The target is a phospholipid/glycerol acyltransferase from the PVC group, possibly a single domain of it.

Target sequence: MQQISAACLRLLTGLRAEWQGCLPSVEPRVYFANHTSHLDAPAIWASLPSICRATTRPVAAQDYWTAGPFRRFIASRVMNAILIDRKLPTARNNPVTFIRQAIEEGASVIVFPEGTRSPDGQIQEFKSGLYHLARDLPHVEFIPVYLENLNRILPKGEFIPLPIIARATFGAPLGWIESEGRHDFLNRARQSIIALMQQTLIEPMESAPLHPAETFANELA

Starting minibinder sequence: GDDDDDDKDKSQKKINDLADMIIMSPIMAHVLIEEIQEDIVEFKAKKAAGDDDGAEATLDAIKEKKKALGAFLFPYFAALILLIEELKNQ

Predicted complex (target, then binder):
Amino acid sequence: MQQISAACLRLLTGLRAEWQGCLPSVEPRVYFANHTSHLDAPAIWASLPSICRATTRPVAAQDYWTAGPFRRFIASRVMNAILIDRKLPTARNNPVTFIRQAIEEGASVIVFPEGTRSPDGQIQEFKSGLYHLARDLPHVEFIPVYLENLNRILPKGEFIPLPIIARATFGAPLGWIESEGRHDFLNRARQSIIALMQQTLIEPMESAPLHPAETFANELA
Amino acid sequence: GDDDDDDKDKSQKKINDLADMIIMSPIMAHVLIEEIQEDIVEFKAKKAAGDDDGAEATLDAIKEKKKALGAFLFPYFAALILLIEELKNQ
């Protein structure tokens, strides 16, 4: 039973990190990514090398990650997430301030600048918080990340998760441009993720992980 | 379903919560497996260097991570069973 469970988990945990424009680093960074699922934060975090994971804090929705002891344990004890109340922020409860403070204390962060999960999988317009972080922290590397195939883990109406190959692609640092306004910065940031997505479409994932899960399901029938 | 159907909403929330657990448990297991593999390399290096106290500490860390790995597997299989039962009742 334990051996069968371990084999199934290895088939289901095909998370990969592709470093296309930088190398892994323990120096504080802002990883910014497209967002389609609450599970994007743990997937990107888990794809990092262990030494990077120890100092990287995903930014995530408080209401989801405090609903029950399982989620709370993962958010607080495993990932050390920065939990954000997405209701109307006050001047004293500004998420950008909490994120900046974590970076100044030596952490890297994972942020989702769309502000919400994309309803159709398309990369949405970015909120101004990413610009404010970049303006306040011009020495910090802002790394675009494109996460693919996590949407396929939970296809609508399916009760058995499909085997996955999820890929997190880490691009070149975005760089601060002093003469660039907020709108142009946010568009350039969004376009950097779109470029990674387009590169991924040219180099699709090589294996289809469905065969082992289909074989396993058929034997149970 | 209509917007005011409390039983439908509770069933769909159960399905979503179970699905999230089914996906999240392997993600956490992936992290633990990777860290155990790194610890095994460290254990072997410390044994080869004659650092018996360090090797014993690393072995204890491996044992604790194996316990944690098992603790994620049980909720995974329990969630699969409960999800199948919930889907049968739709």

All structures and binding outcomes here were computed, not observed experimentally.

## Round 1: I33V

With I33V, the predicted complex seemed about as tightly bound as the starting design. In the binder's first helix, I33 had made no consistent target contact. The smaller valine met the target's L9 as the pose shifted, but that hydrophobic contact brought no net gain, and the starting design remained the current lead.

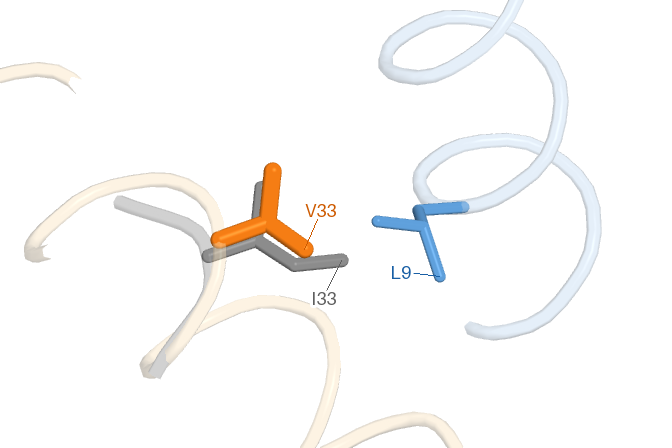
I33V near target L9, with the old binder overlaid on the new pose, the old side chain gray, the new one orange and target residues blue. In every panel, a dashed line is a polar contact in that particular model; a bond that most other predictions lack is treated as absent in the text.

## Round 2: H30F and E35A

According to the structural model, H30F with E35A decreased binding. H30 had rested against the target's T13, while E35 had contacted its S50 and formed a salt bridge with its R53. The variant could not be placed reliably and was dropped. Losing the charge pair or replacing a polar ring with a larger, hydrophobic one could have been responsible.

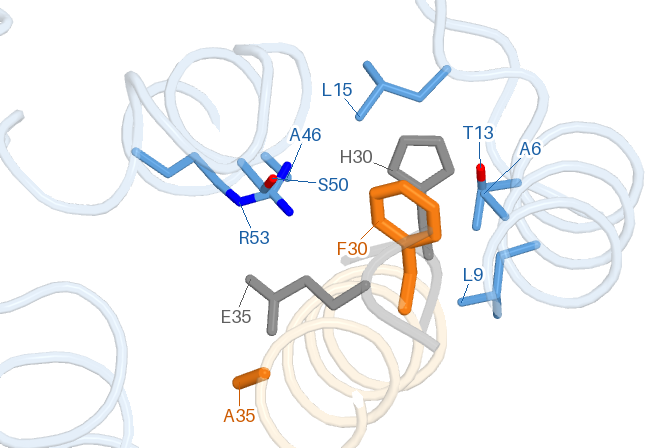
H30F and E35A, with target residues including T13, S50 and R53.

## Round 3: F77M

F77M was expected to come out level with the current lead. Neither the aromatic ring nor the flexible methionine engaged the target consistently from this position in the second helix, and F77 stayed.

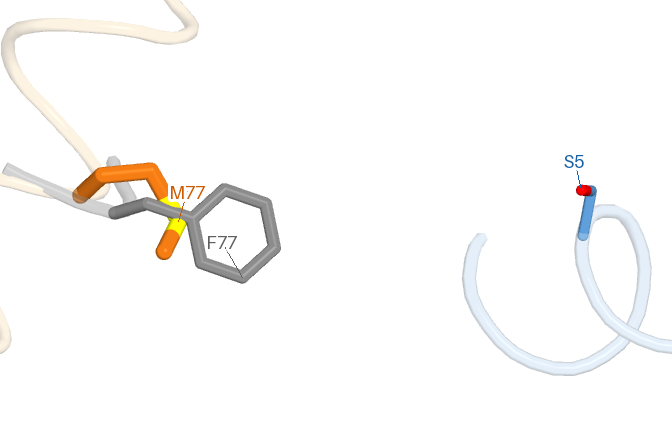
F77M, with target S5.

## Round 4: I23V

Between the current lead and the I23V variant, neither was clearly the better predicted binder. Isoleucine had reached the target's L39, I153 and P161, whereas valine, one carbon shorter, kept only L39. The other two contacts appeared dispensable in this pose, but the mutation was not adopted.

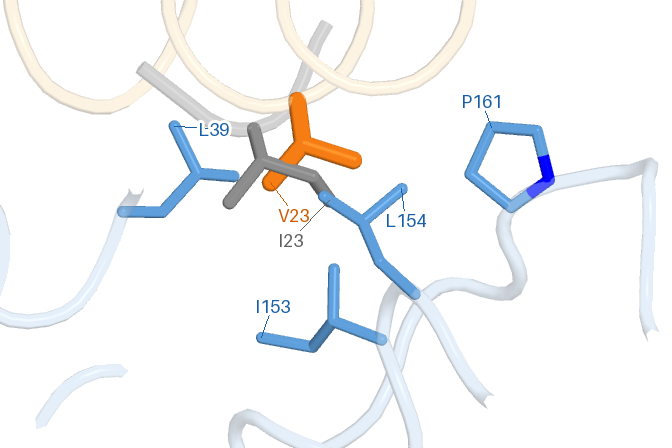
I23V among target L39, I153, L154 and P161.

## Round 5: P26F and E38S

With P26F and E38S, the modelled complex seemed more loosely bound. P26 had sat against the target's L12, and E38 had hydrogen-bonded to its S50. No dependable pose emerged, and both mutations were discarded. Phenylalanine may have been too bulky, or serine too short to keep the hydrogen bond.

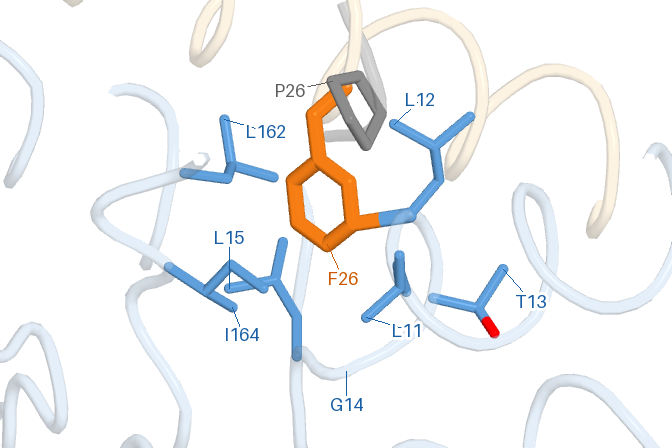
P26F, with target residues including L12, T13 and I164.

## Round 6: M24V

In the model, M24V decreased binding. The binder's methionine had lain in a hydrophobic cluster formed by the target's L39, W65, F70 and I74, and with valine the binding arrangement became uncertain. A short, branched side chain probably could not span those residues as the long, flexible one had. M24 was retained.

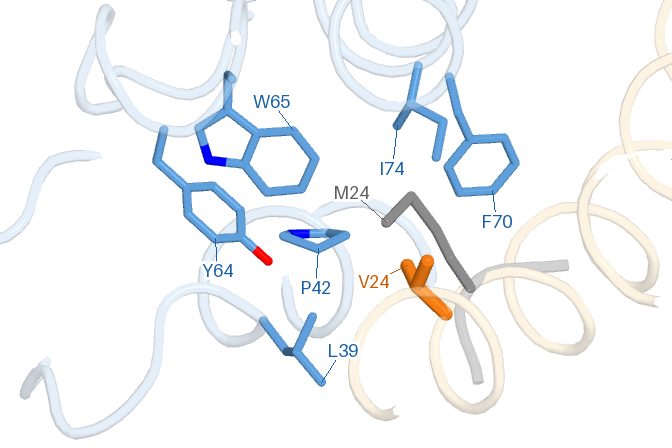
M24V, with target residues including L39, W65, F70 and I74.

## Round 7: P26A

P26A was expected to finish far ahead of the current lead. Proline had pressed against the target's L12, while alanine only grazed L12, T13 and I164. Elsewhere, binder I27 gained a contact with target A43, and binder I36 with target F216.

The benefit probably came from the backbone, since alanine made so little contact itself. Proline lacks the amide hydrogen that a regular helix needs, so replacing it may have let the first helix settle better along the target. This variant became the current lead.

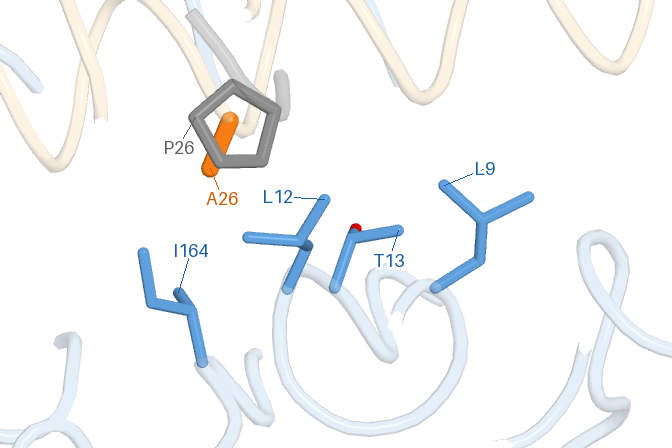
P26A beside target L9, L12, T13 and I164.

## Round 8: L73G

Predicted binding favored neither the current lead nor the L73G variant. This second-helix position had no lasting target contact with either residue, which may explain why removing the whole side chain mattered so little. L73 stayed.

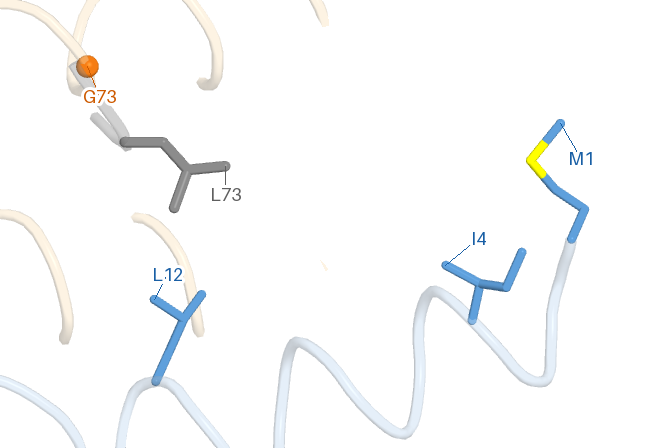
L73G, with target M1, I4 and L12.

## Round 9: S25E

With S25E, the predicted complex seemed much more loosely bound. The binder's serine had only brushed the target's F70, whereas glutamate lay against it. That closer contact probably came at a price, because a carboxylate beside a hydrophobic ring gives up water without gaining a charge partner. S25 was kept.

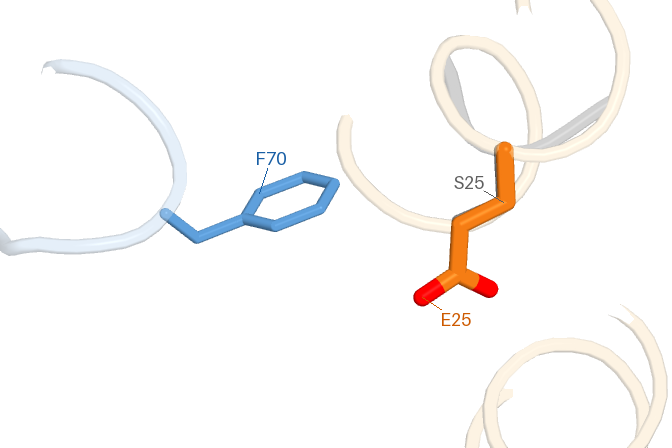
S25E next to target F70.

## Round 10: D20Y and P75S

The structural model indicated that D20Y with P75S sharply decreased binding. D20 had hydrogen-bonded to the target's Y64, but tyrosine only skimmed S37, L39 and Y64. In the second helix, serine made fuller contact with target F70 than proline had.

The pose shifted, bringing binder M24 against target P42 and binder F72 against target F73 and V78. Meanwhile, binder I27, H30 and I36 lost contact with target A43, L15 and F216, respectively. The missing hydrogen bond or a polar serine against F70 could explain the result, but the effects were not separated. Neither mutation was kept.

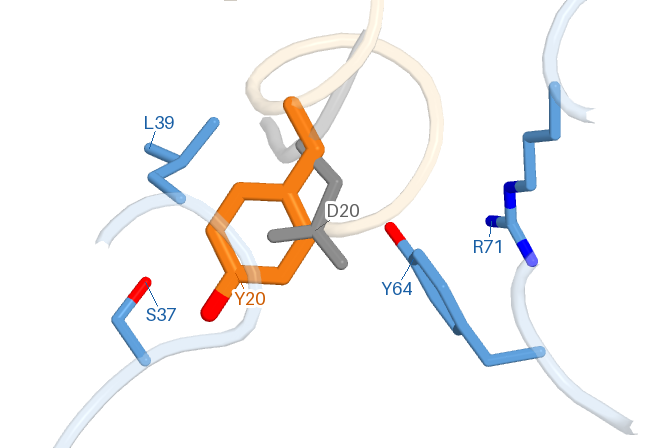
D20Y, with target S37, L39, Y64 and R71.

## Round 11: Q37N and P75V

Q37N with P75V was expected to come out ahead of the current lead. Q37 had hydrogen-bonded to the backbone of target P212 and contacted T215 and F216. In a shifted pose, the shorter asparagine instead lay against the target's N-terminal Q3 and I4, making hydrogen bonds to both that involved backbone atoms. V75 sat against target F70, which proline had only grazed.

Binder H30, I33 and I40 gained contacts with target L9, I4 and M1, respectively, while binder I33 and I36 left target F216. Engaging the N-terminus may have helped, as may replacing a helix proline with a hydrophobic residue suited to F70. Neither mutation was tried alone, and both were carried into the new current lead.

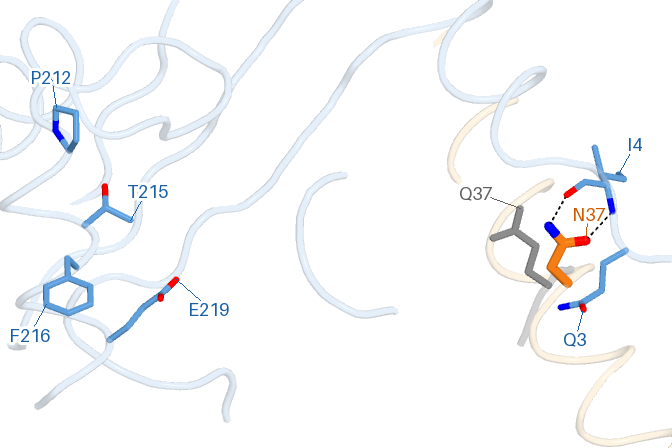
Q37N, with target Q3, I4, P212, T215, F216 and E219.

## Round 12: M21F

Of the current lead and the M21F variant, the better predicted binder was the lead. Both side chains contacted the target's F70, and binder I36, F72 and Y76 even gained contacts with target I4, F73 and L12, respectively. The contacts did not explain the decline, though a rigid ring may have fitted less easily than methionine. M21 stayed.

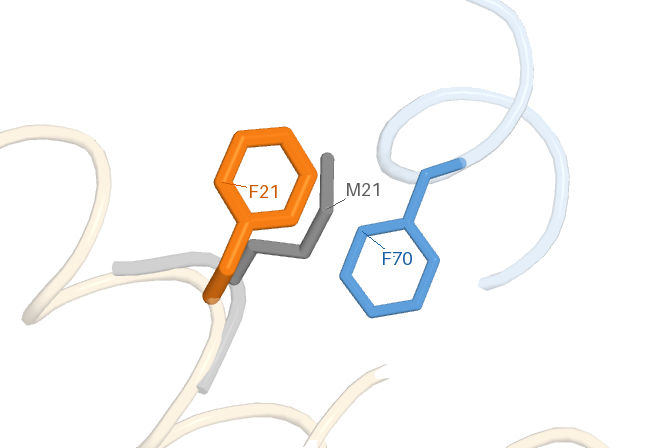
M21F beside target F70.

## Round 13: D9K and S11H

With D9K and S11H, the modelled complex seemed just as tightly bound. Both positions lay early in the first helix, with no persistent target contact before or after. The reversed charge and added ring apparently found no partners, and neither was adopted.

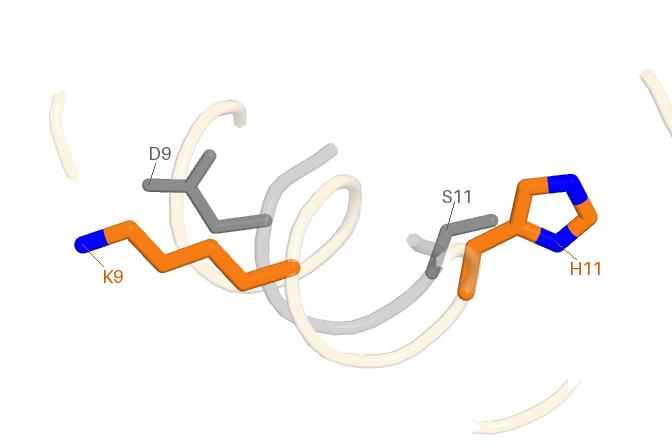
D9K and S11H, with no target residue close enough to draw.

## Round 14: E42L

According to the model, E42L left binding essentially unaffected. Neither glutamate nor leucine engaged the target from this first-helix position, so the extra hydrophobic surface probably had nothing to bury against. E42 remained.

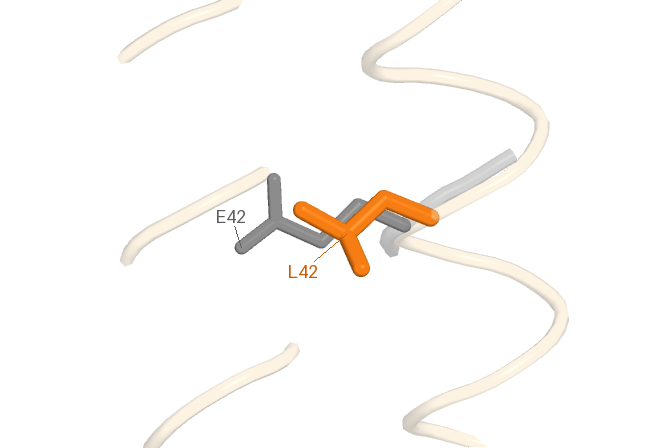
E42L, with no target residue near enough to show.

## Round 15: A19S

A19S was expected to finish level with the current lead. Alanine had contacted F159 in a target loop, while serine made only glancing contact with L154. This hydrophobic patch seemed to tolerate a small polar neighbor without rewarding it, and A19 was retained.

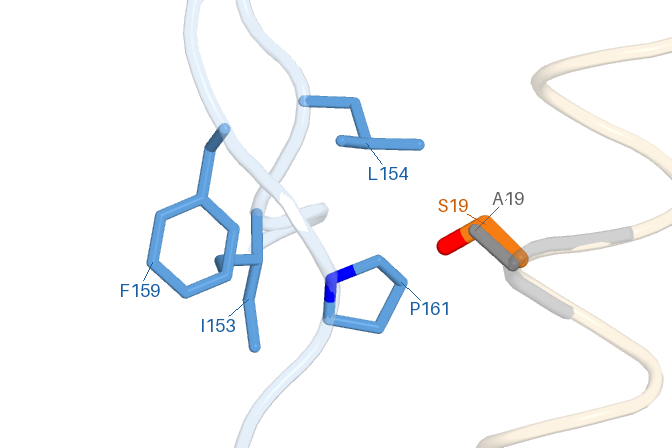
A19S near target I153, L154, F159 and P161.

## Round 16: A29S

Neither the current lead nor the A29S variant stood out as the better predicted binder. Both small side chains just brushed the target's L12, so the hydroxyl appeared to change little. Binder I36 gained a contact with target I4 without evident benefit, and A29 stayed.

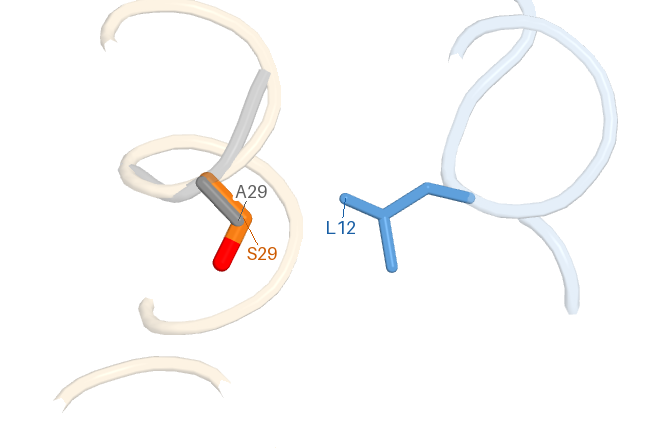
A29S beside target L12.

## The final design

The best design overall came from round 11 and carried P26A, Q37N and P75V. It was predicted to bind far better than the start, with a confidently modelled interface.

Final sequence: GDDDDDDKDKSQKKINDLADMIIMSAIMAHVLIEEINEDIVEFKAKKAAGDDDGAEATLDAIKEKKKALGAFLFVYFAALILLIEELKNQ

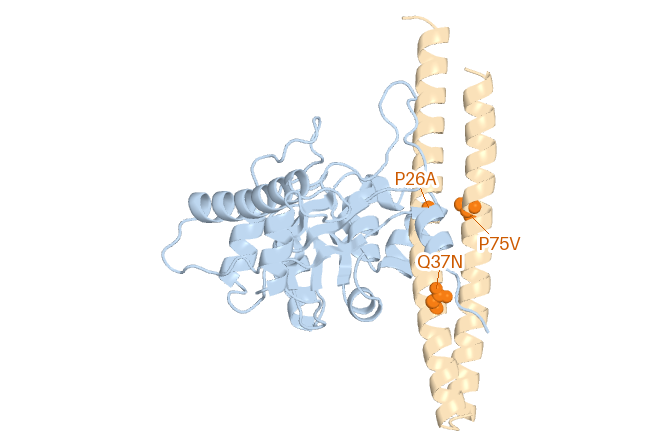
The final complex, with the target pale blue, the binder pale orange and side chains that differed from the start as orange spheres.

## What the target wanted

The predictions favored a first helix with a hydrophobic center. Binder M24 reached target L39, W65, F70 and I74, and valine was a poor substitute. Binder I23, I27, M28 and V31 extended that surface, with position 23 tolerating valine in the starting design. Alanine in place of proline at 26 gave the clearest single gain. Around target F70, the favored arrangement was methionine at 21, small, uncharged serine at 25, and hydrophobic F72 and V75 from the second helix.

Polar contacts flanked this center. Binder D17 paired with target R71, D20 with Y64, H30 with T13, E34 and E35 with R53, and E38 with S50. Binder N37, supported by I33 and I40, engaged the target's N-terminus. These contacts looked worth preserving, although none was probed by a single mutation that removed it.

The predictions argued against shortening M24, placing glutamate at 25 or phenylalanine at 21, and the pairs H30F with E35A, P26F with E38S, and D20Y with P75S. The substitutions tried at 9, 11, 19, 29, 33, 42, 73 and 77 changed little. Added contacts alone were a poor guide, since several variants gained them while predicted binding stayed level or fell.